Mutations in a minibinder against UPF0102 protein CJ255_10935

The starting design was a 65-residue minibinder that laid its β-strands against UPF0102 protein CJ255_10935, from Chloroflexota. None of these binders was made or assayed, so all structures and binding effects are predictions.

Target sequence: MSGANTPLARRNLGLCGEAAAAAHLRRAGWHIIARNWRCSVGEIDLIAQRGGLLAFVEVRTRRAGMLQGPSPEESITPTKARRLVTLAYSYLEAAAIPPDSLWRIDLIAVELDYSGRVVRLTQIEHAVEGET

Starting binder sequence: QELFIVVQVKDGEQVFSIGDLVSFFGDYSKESLKSLSDEELKSLVRDFLEKKGYKDFEIIVDRIQ

Here is the predicted structure of the unmutated complex.
Amino acid sequence: MSGANTPLARRNLGLCGEAAAAAHLRRAGWHIIARNWRCSVGEIDLIAQRGGLLAFVEVRTRRAGMLQGPSPEESITPTKARRLVTLAYSYLEAAAIPPDSLWRIDLIAVELDYSGRVVRLTQIEHAVEGET
Amino acid sequence: QELFIVVQVKDGEQVFSIGDLVSFFGDYSKESLKSLSDEELKSLVRDFLEKKGYKDFEIIVDRIQ
């Protein structure tokens, strides 16, 4: 198998998944505030707002029909969870978001075939606890 | 900067990359496609999809930094 020569491998799978996730959020009424927001400790894939709620969204993408390890929705490791919480607080401080604002961390798991069709998309709300 | 087109139908989505668009619209380069407005891109893709018989879809232009 020559995964390096497939159209999906050449498209950067992660960016395709982010485009699908962003479109899904927009259809659900979210406004995308930021993408690939970086600070010294890492990166947040998507930041979205709907009404008074701010969501920090981790996007996990895999190619459908291939064994690549666990399903994307099965694992945010404790280490990754702590990093996501740190990143969320970093954004809240940098953007001067009021401390009583509602926010959460979500996971969107995307499965794409190599033609770019979204075979499955799952949003897990409150994927990480906001306290640490 | 990356450009994607996401086509949404009732219960599905399809992502097209800039490479896919160049393949579909051979008279355009990557740069000329990126320079189109969102509305121009939507019109181009809509005409393409309608020629193939698709109906009841929404086109999202997604530009990723």

On the binder's first strand, E2, F4 and V6 lay along a target helix, covering L15, C16, A19 and A23 between them. Binder Q8 hydrogen-bonded to the backbone of target A23, and the backbone of binder V9 to target R27. The second strand ran beside a target loop, with binder E13 and V15 pairing backbone to backbone with V118 and G116, and binder Q14 bonding to the backbone of S115. On the third strand, I60 rested on target A23, D62 formed salt bridges with target R26 and R35, and I64 leaned on R35. Each design below was compared with its parent, the best design up to that point.

1. Regarding the target, the E13L/D62N variant was predicted to be a far worse binder than the parent. Binder L13 kept the backbone pairing and packing with target V118. Binder N62 still touched target A19, but the salt bridges to R26 and R35 gave way to a hydrogen bond with R35. The hydrogen bonds of binder Q8 and V9 also disappeared. The lost charge seemed the likelier cause, though the mutations were not separated.

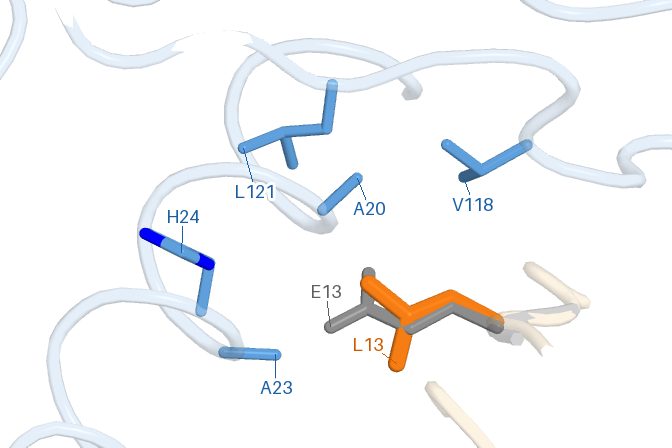
E13L near target A20, V118 and L121, with the old side chain in gray, the new one in orange and target residues in blue. Each close-up shows one of several predicted models, with close polar atoms joined by dashes; a bond that most other predictions lack is treated as absent in the text.

2. The D62S variant's predicted binding fell far short of the parent's. Binder D62 had sat on target A19 and paired with R26 and R35; with serine, the binder could not be placed reliably. A short, neutral side chain presumably could neither reach the arginines well nor balance their charge.

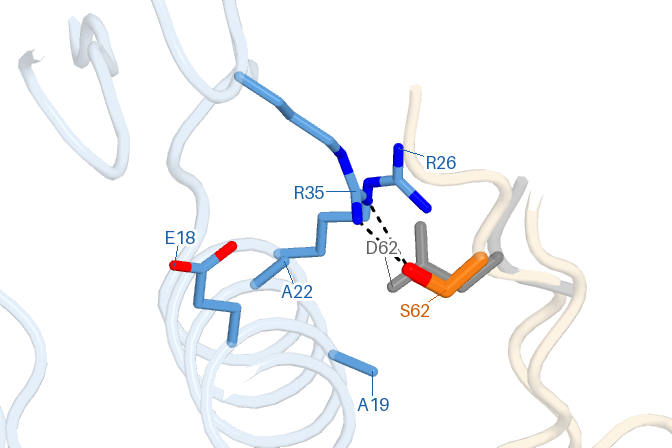
D62S with target A19, A22, R26 and R35.

3. The V6I form was expected to grip the target much less tightly. Binder V6 had fitted against target A19 and A23, and the isoleucine version had no dependable bound position. Alanines let a partner come very close to a helix, so even one added carbon may have been too much for this spot.

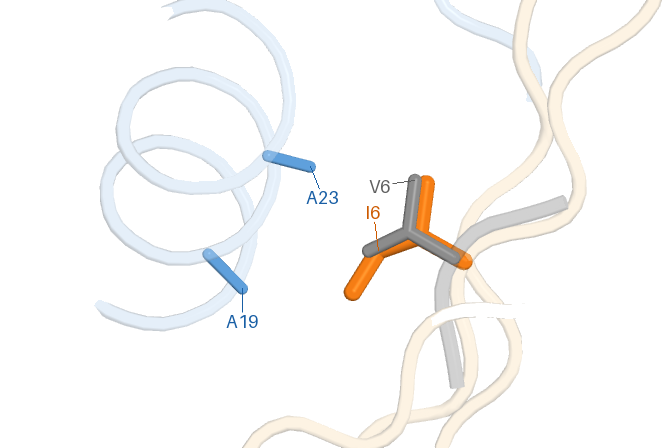
V6I with target A19 and A23.

4. S17Y on the target: a predicted impairment. Binder S17, on the second strand, had no persistent contact with the target, whereas the tyrosine reached target L8. That added contact did not explain the decline, and the starting design remained the parent.

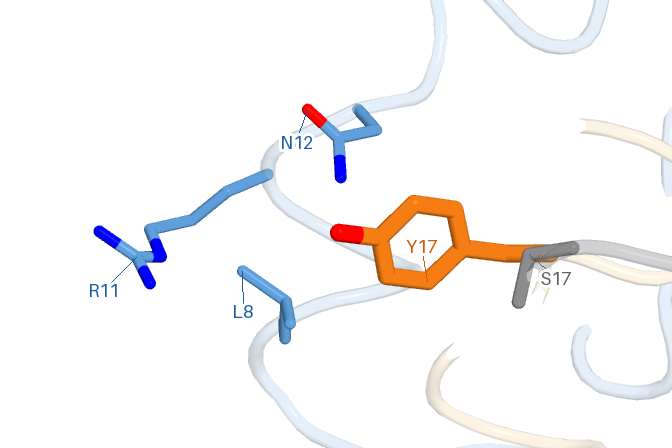
S17Y with target L8, R11 and N12.

5. The Q8F/E58D variant was modelled as a better binder than the parent. Binder F8 gave up the glutamine's hydrogen bond and lay against target A23 and R27, while D58 formed a salt bridge with R27 where E58 had made no lasting contact. Binder I60 gained packing against target R26 and R27, and binder Q14 a hydrogen bond to the G116 backbone, although the bond from binder V9 to R27 was lost. Arginine offers both a flat surface for a ring and a charge for an acid, so either mutation could have helped. Both were carried forward.

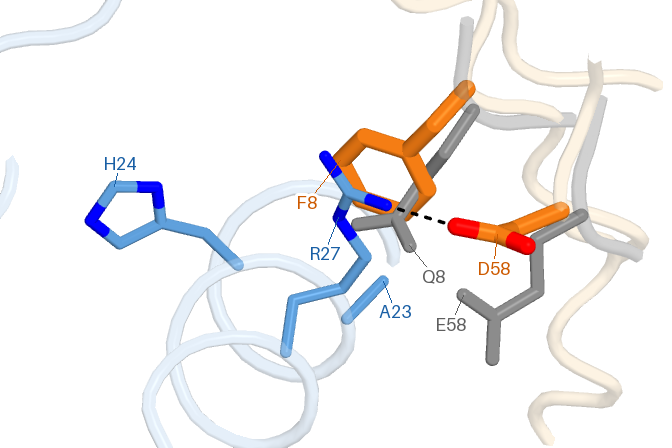
Q8F and E58D with target A23, H24 and R27.

6. In the model, the D62T variant's binding underperformed the parent's by a wide margin. In this parent, binder D62 had a salt bridge with target R35. Threonine kept the contact with target A19 but lost that bridge, and binder I64 came off R35. A new backbone hydrogen bond from binder R63 to R35 evidently did not compensate, again suggesting that the charge mattered.

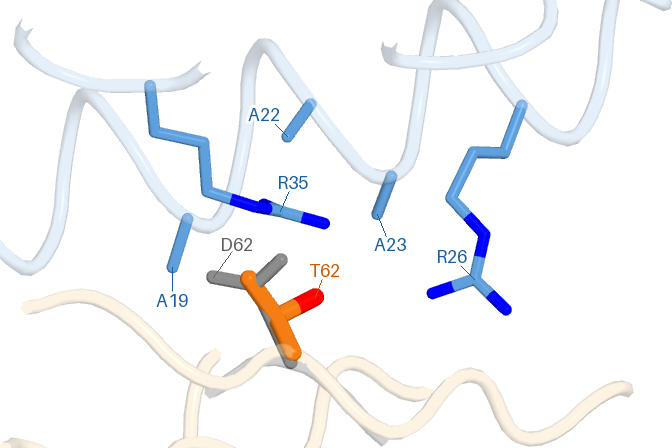
D62T with target A19, R26 and R35.

7. The D62E form was predicted to hold the target more tightly. Where aspartate had touched target A19 and bridged to R35, glutamate covered A19 and A22 and bridged to both R26 and R35. Binder I64 lost its contact with R35. The extra methylene probably put the same charge within easier reach of both arginines. D62E joined Q8F and E58D in the parent.

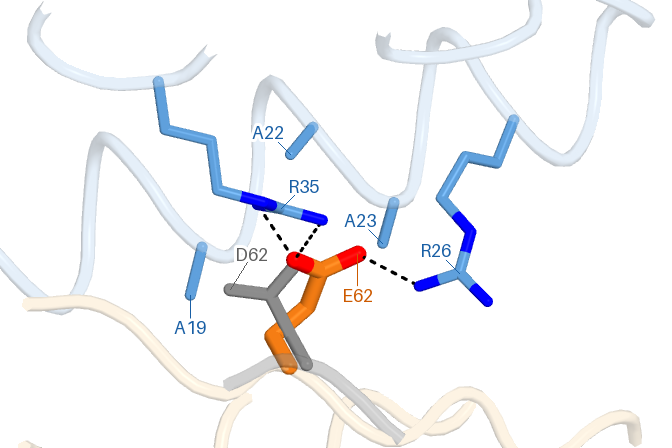
D62E with target A19, A22, R26 and R35.

8. F4N on the target: a large predicted impairment. The ring of binder F4 had covered target L15, C16 and A19, and with asparagine no credible complex emerged. A small polar amide was probably a poor cover for this nonpolar stretch of helix.

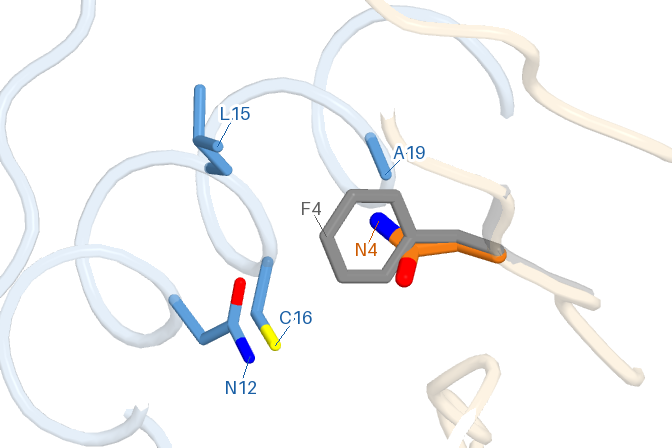
F4N laid onto the parent's pose, with target L15, C16 and A19.

9. The F4T variant was computed to be a much worse binder than the parent. Its position on the target was also uncertain. Threonine generally suits a β-strand and carries a methyl group, but it likely offered too little surface to replace the ring over target L15, C16 and A19.

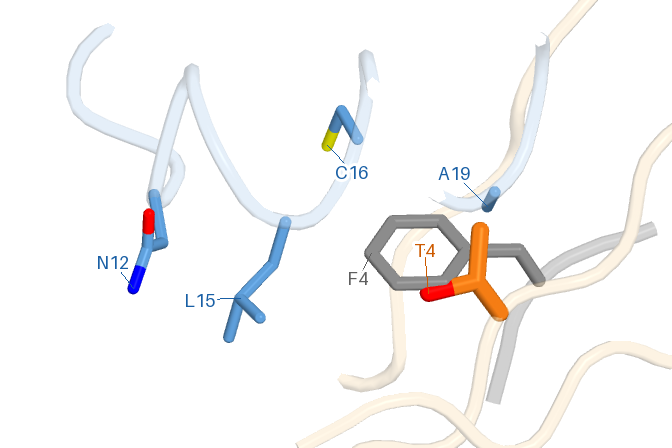
F4T with target N12, L15, C16 and A19.

10. The Q14E/V61A variant's predicted binding trailed the parent's badly, and its placement was unreliable. Binder Q14 had hydrogen-bonded to the backbone of target S115 and G116 and lain against G116 and R117, while the backbone of binder V61 had bonded to target R26. Glutamate lacks the amide NH₂ that can donate to backbone carbonyls, and alanine favors a strand less than valine does. Either could have been responsible.

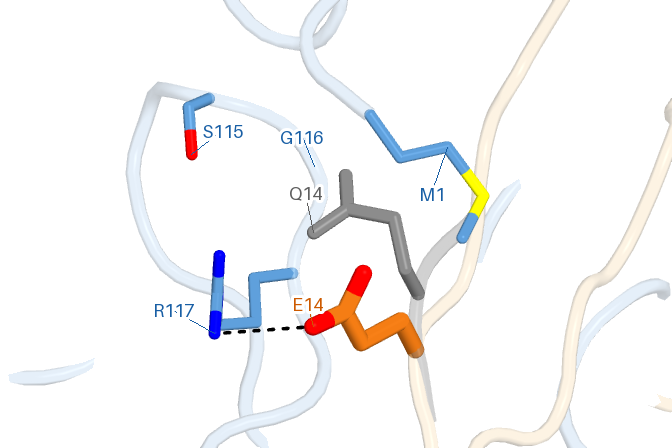
Q14E with target S115, G116 and R117.

11. The V61P form was expected to grip the target about as tightly as the parent. Binder P61 kept the backbone hydrogen bond to target R26, presumably through the carbonyl, which proline retains, and binder E62 gained some packing on R26. That bond apparently did not depend on the valine side chain. The mutation was not kept.

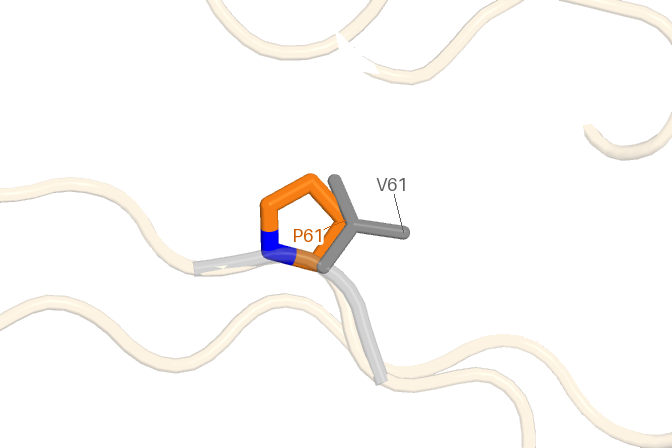
V61P, with no target residue close enough to be drawn.

12. E2A/K30R on the target: a probable wash, by prediction. Binder E2 had rested against target L15, which alanine only grazed. Binder position 30, in the second helix, made no regular target contact as lysine or arginine. The contact at position 2 therefore looked dispensable, and the parent stayed unchanged.

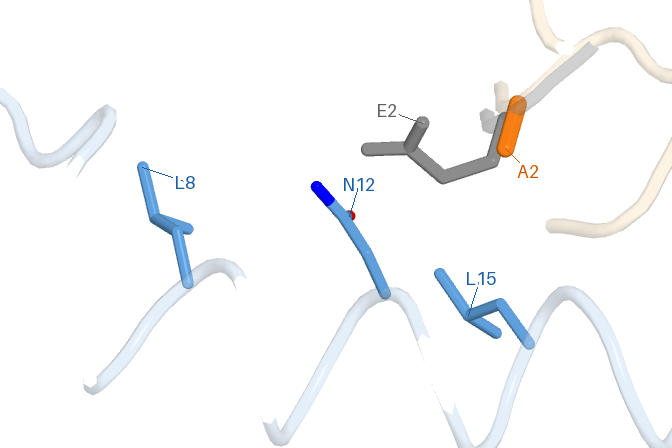
E2A with target L8, N12 and L15.

13. Toward the target, the Q14M/I60V variant was predicted to be a far weaker binder than the parent. Binder M14 lost the hydrogen bonds to the backbone of target S115 and G116 and hardly met G116 or R117. Binder V60 kept target A23 and R27 but no longer reached R26. Binder E62 gained packing and a hydrogen bond at A23, which did not rescue the design. Both mutated positions lost contacts, so neither could be singled out.

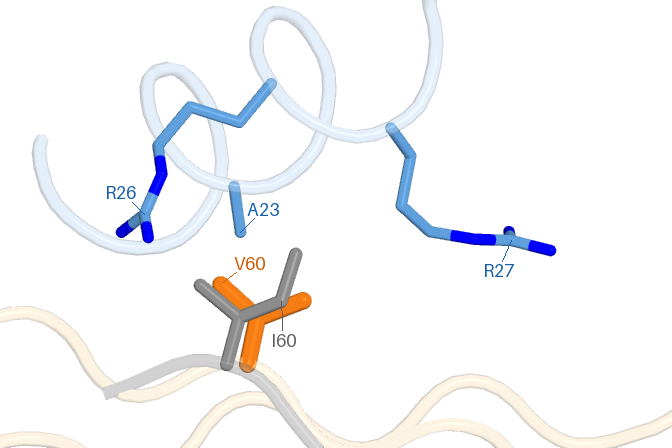
I60V with target A23, R26 and R27.

14. The V61I/E62L variant's computed binding fell well below the parent's, with no trustworthy bound arrangement. In the parent, the backbone of binder V61 had bonded to target R26, and binder E62 had covered A19 and A22 while bridging to R26 and R35. Leucine could suit the alanines but offered the arginines no charge. Given D62S and D62T, this was the likelier fault, although V61I was not examined alone.

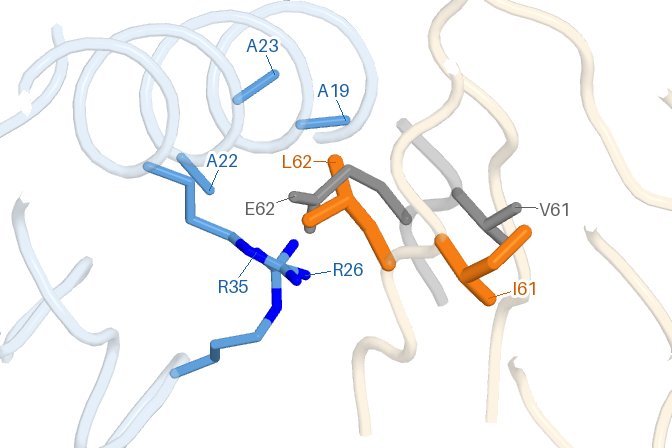
V61I and E62L with target A19, A22, R26 and R35.

15. The F4K form was predicted to grip the target far less tightly. The packing of binder F4 on target L15, C16 and A19 gave way to an ill-defined complex. Lysine is long, but its thin chain and charged tip were presumably no substitute for a broad nonpolar ring. Together with F4N and F4T, this suggested a need for hydrophobic bulk.

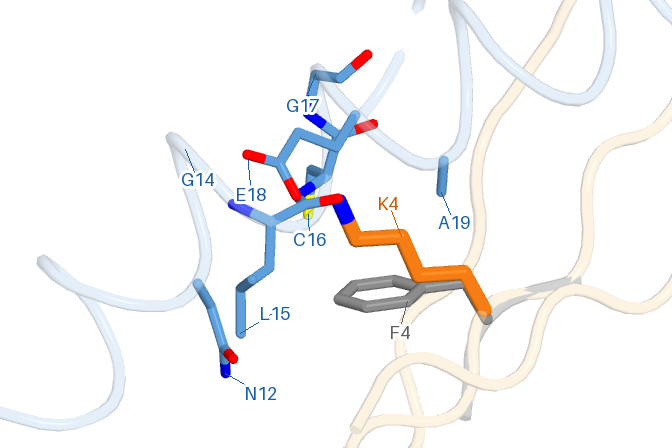
F4K laid onto the parent's pose, with target L15, C16 and A19.

16. E13I on the target: a predicted improvement. Binder I13 kept the backbone pairing and packing with target V118 but dropped the glutamate's contact with A20, and binder Q14 stopped packing on G116. The contacts thus did not account for the gain. A β-branched, nonpolar residue may have steadied the strand and suited the neighboring valine. The tolerance of a nonpolar residue here also pointed to D62N as the problem in design 1. E13I was kept.

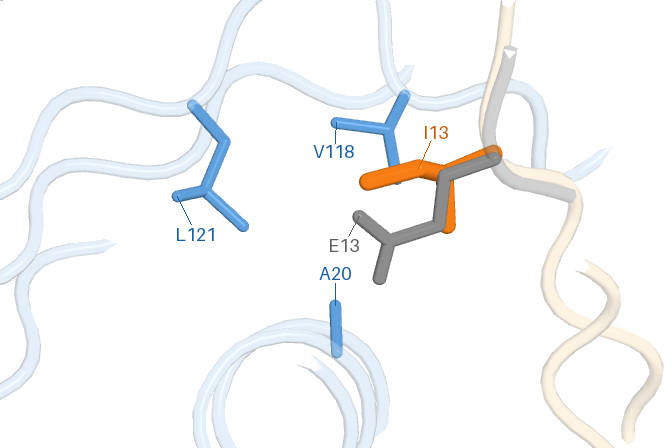
E13I with target A20, V118 and L121.

The best design overall was design 16, which carried Q8F, E13I, E58D and D62E. It was predicted to bind far better than the starting design, and its interface was modelled with confidence. In that complex, binder F8 also touched target H24, binder I64 rested on target E18 and A19, and binder D20 hydrogen-bonded to the backbone of target A4.

Final binder sequence: QELFIVVFVKDGIQVFSIGDLVSFFGDYSKESLKSLSDEELKSLVRDFLEKKGYKDFDIIVERIQ

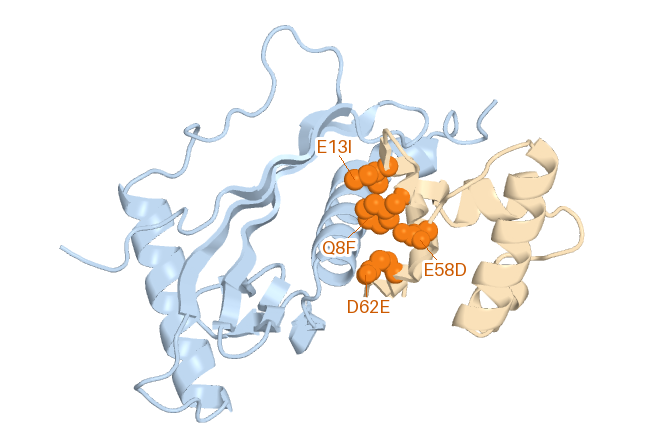
The whole final complex, with the target in pale blue, the binder in pale orange and the side chains that differ from the start as orange spheres.

For this target, the predictions favored a close nonpolar fit along its helix. That meant a broad hydrophobic side chain, phenylalanine, at binder position 4 over target L15, C16 and A19, and a compact valine at position 6 against the alanines. Small polar or charged residues at 4, and the larger isoleucine at 6, were the changes to avoid.

The target's arginines favored acids. Glutamate at binder position 62 reached R26 and R35 and did better than aspartate, while every design with a neutral residue there fared far worse. Around target R27, the predictions favored binder F8 and D58 as a pair, with I60 packed alongside.

At the target's S115 to V118 loop, the favored arrangement was backbone pairing through binder positions 13 and 15, with isoleucine at 13 and a hydrogen-bonding glutamine at 14. The case for Q14 and I60 rested only on double mutants. Binder positions 2, 30 and 61 accepted some substitutions without predicted benefit, and reaching for target L8 with a tyrosine at binder position 17 was disfavored.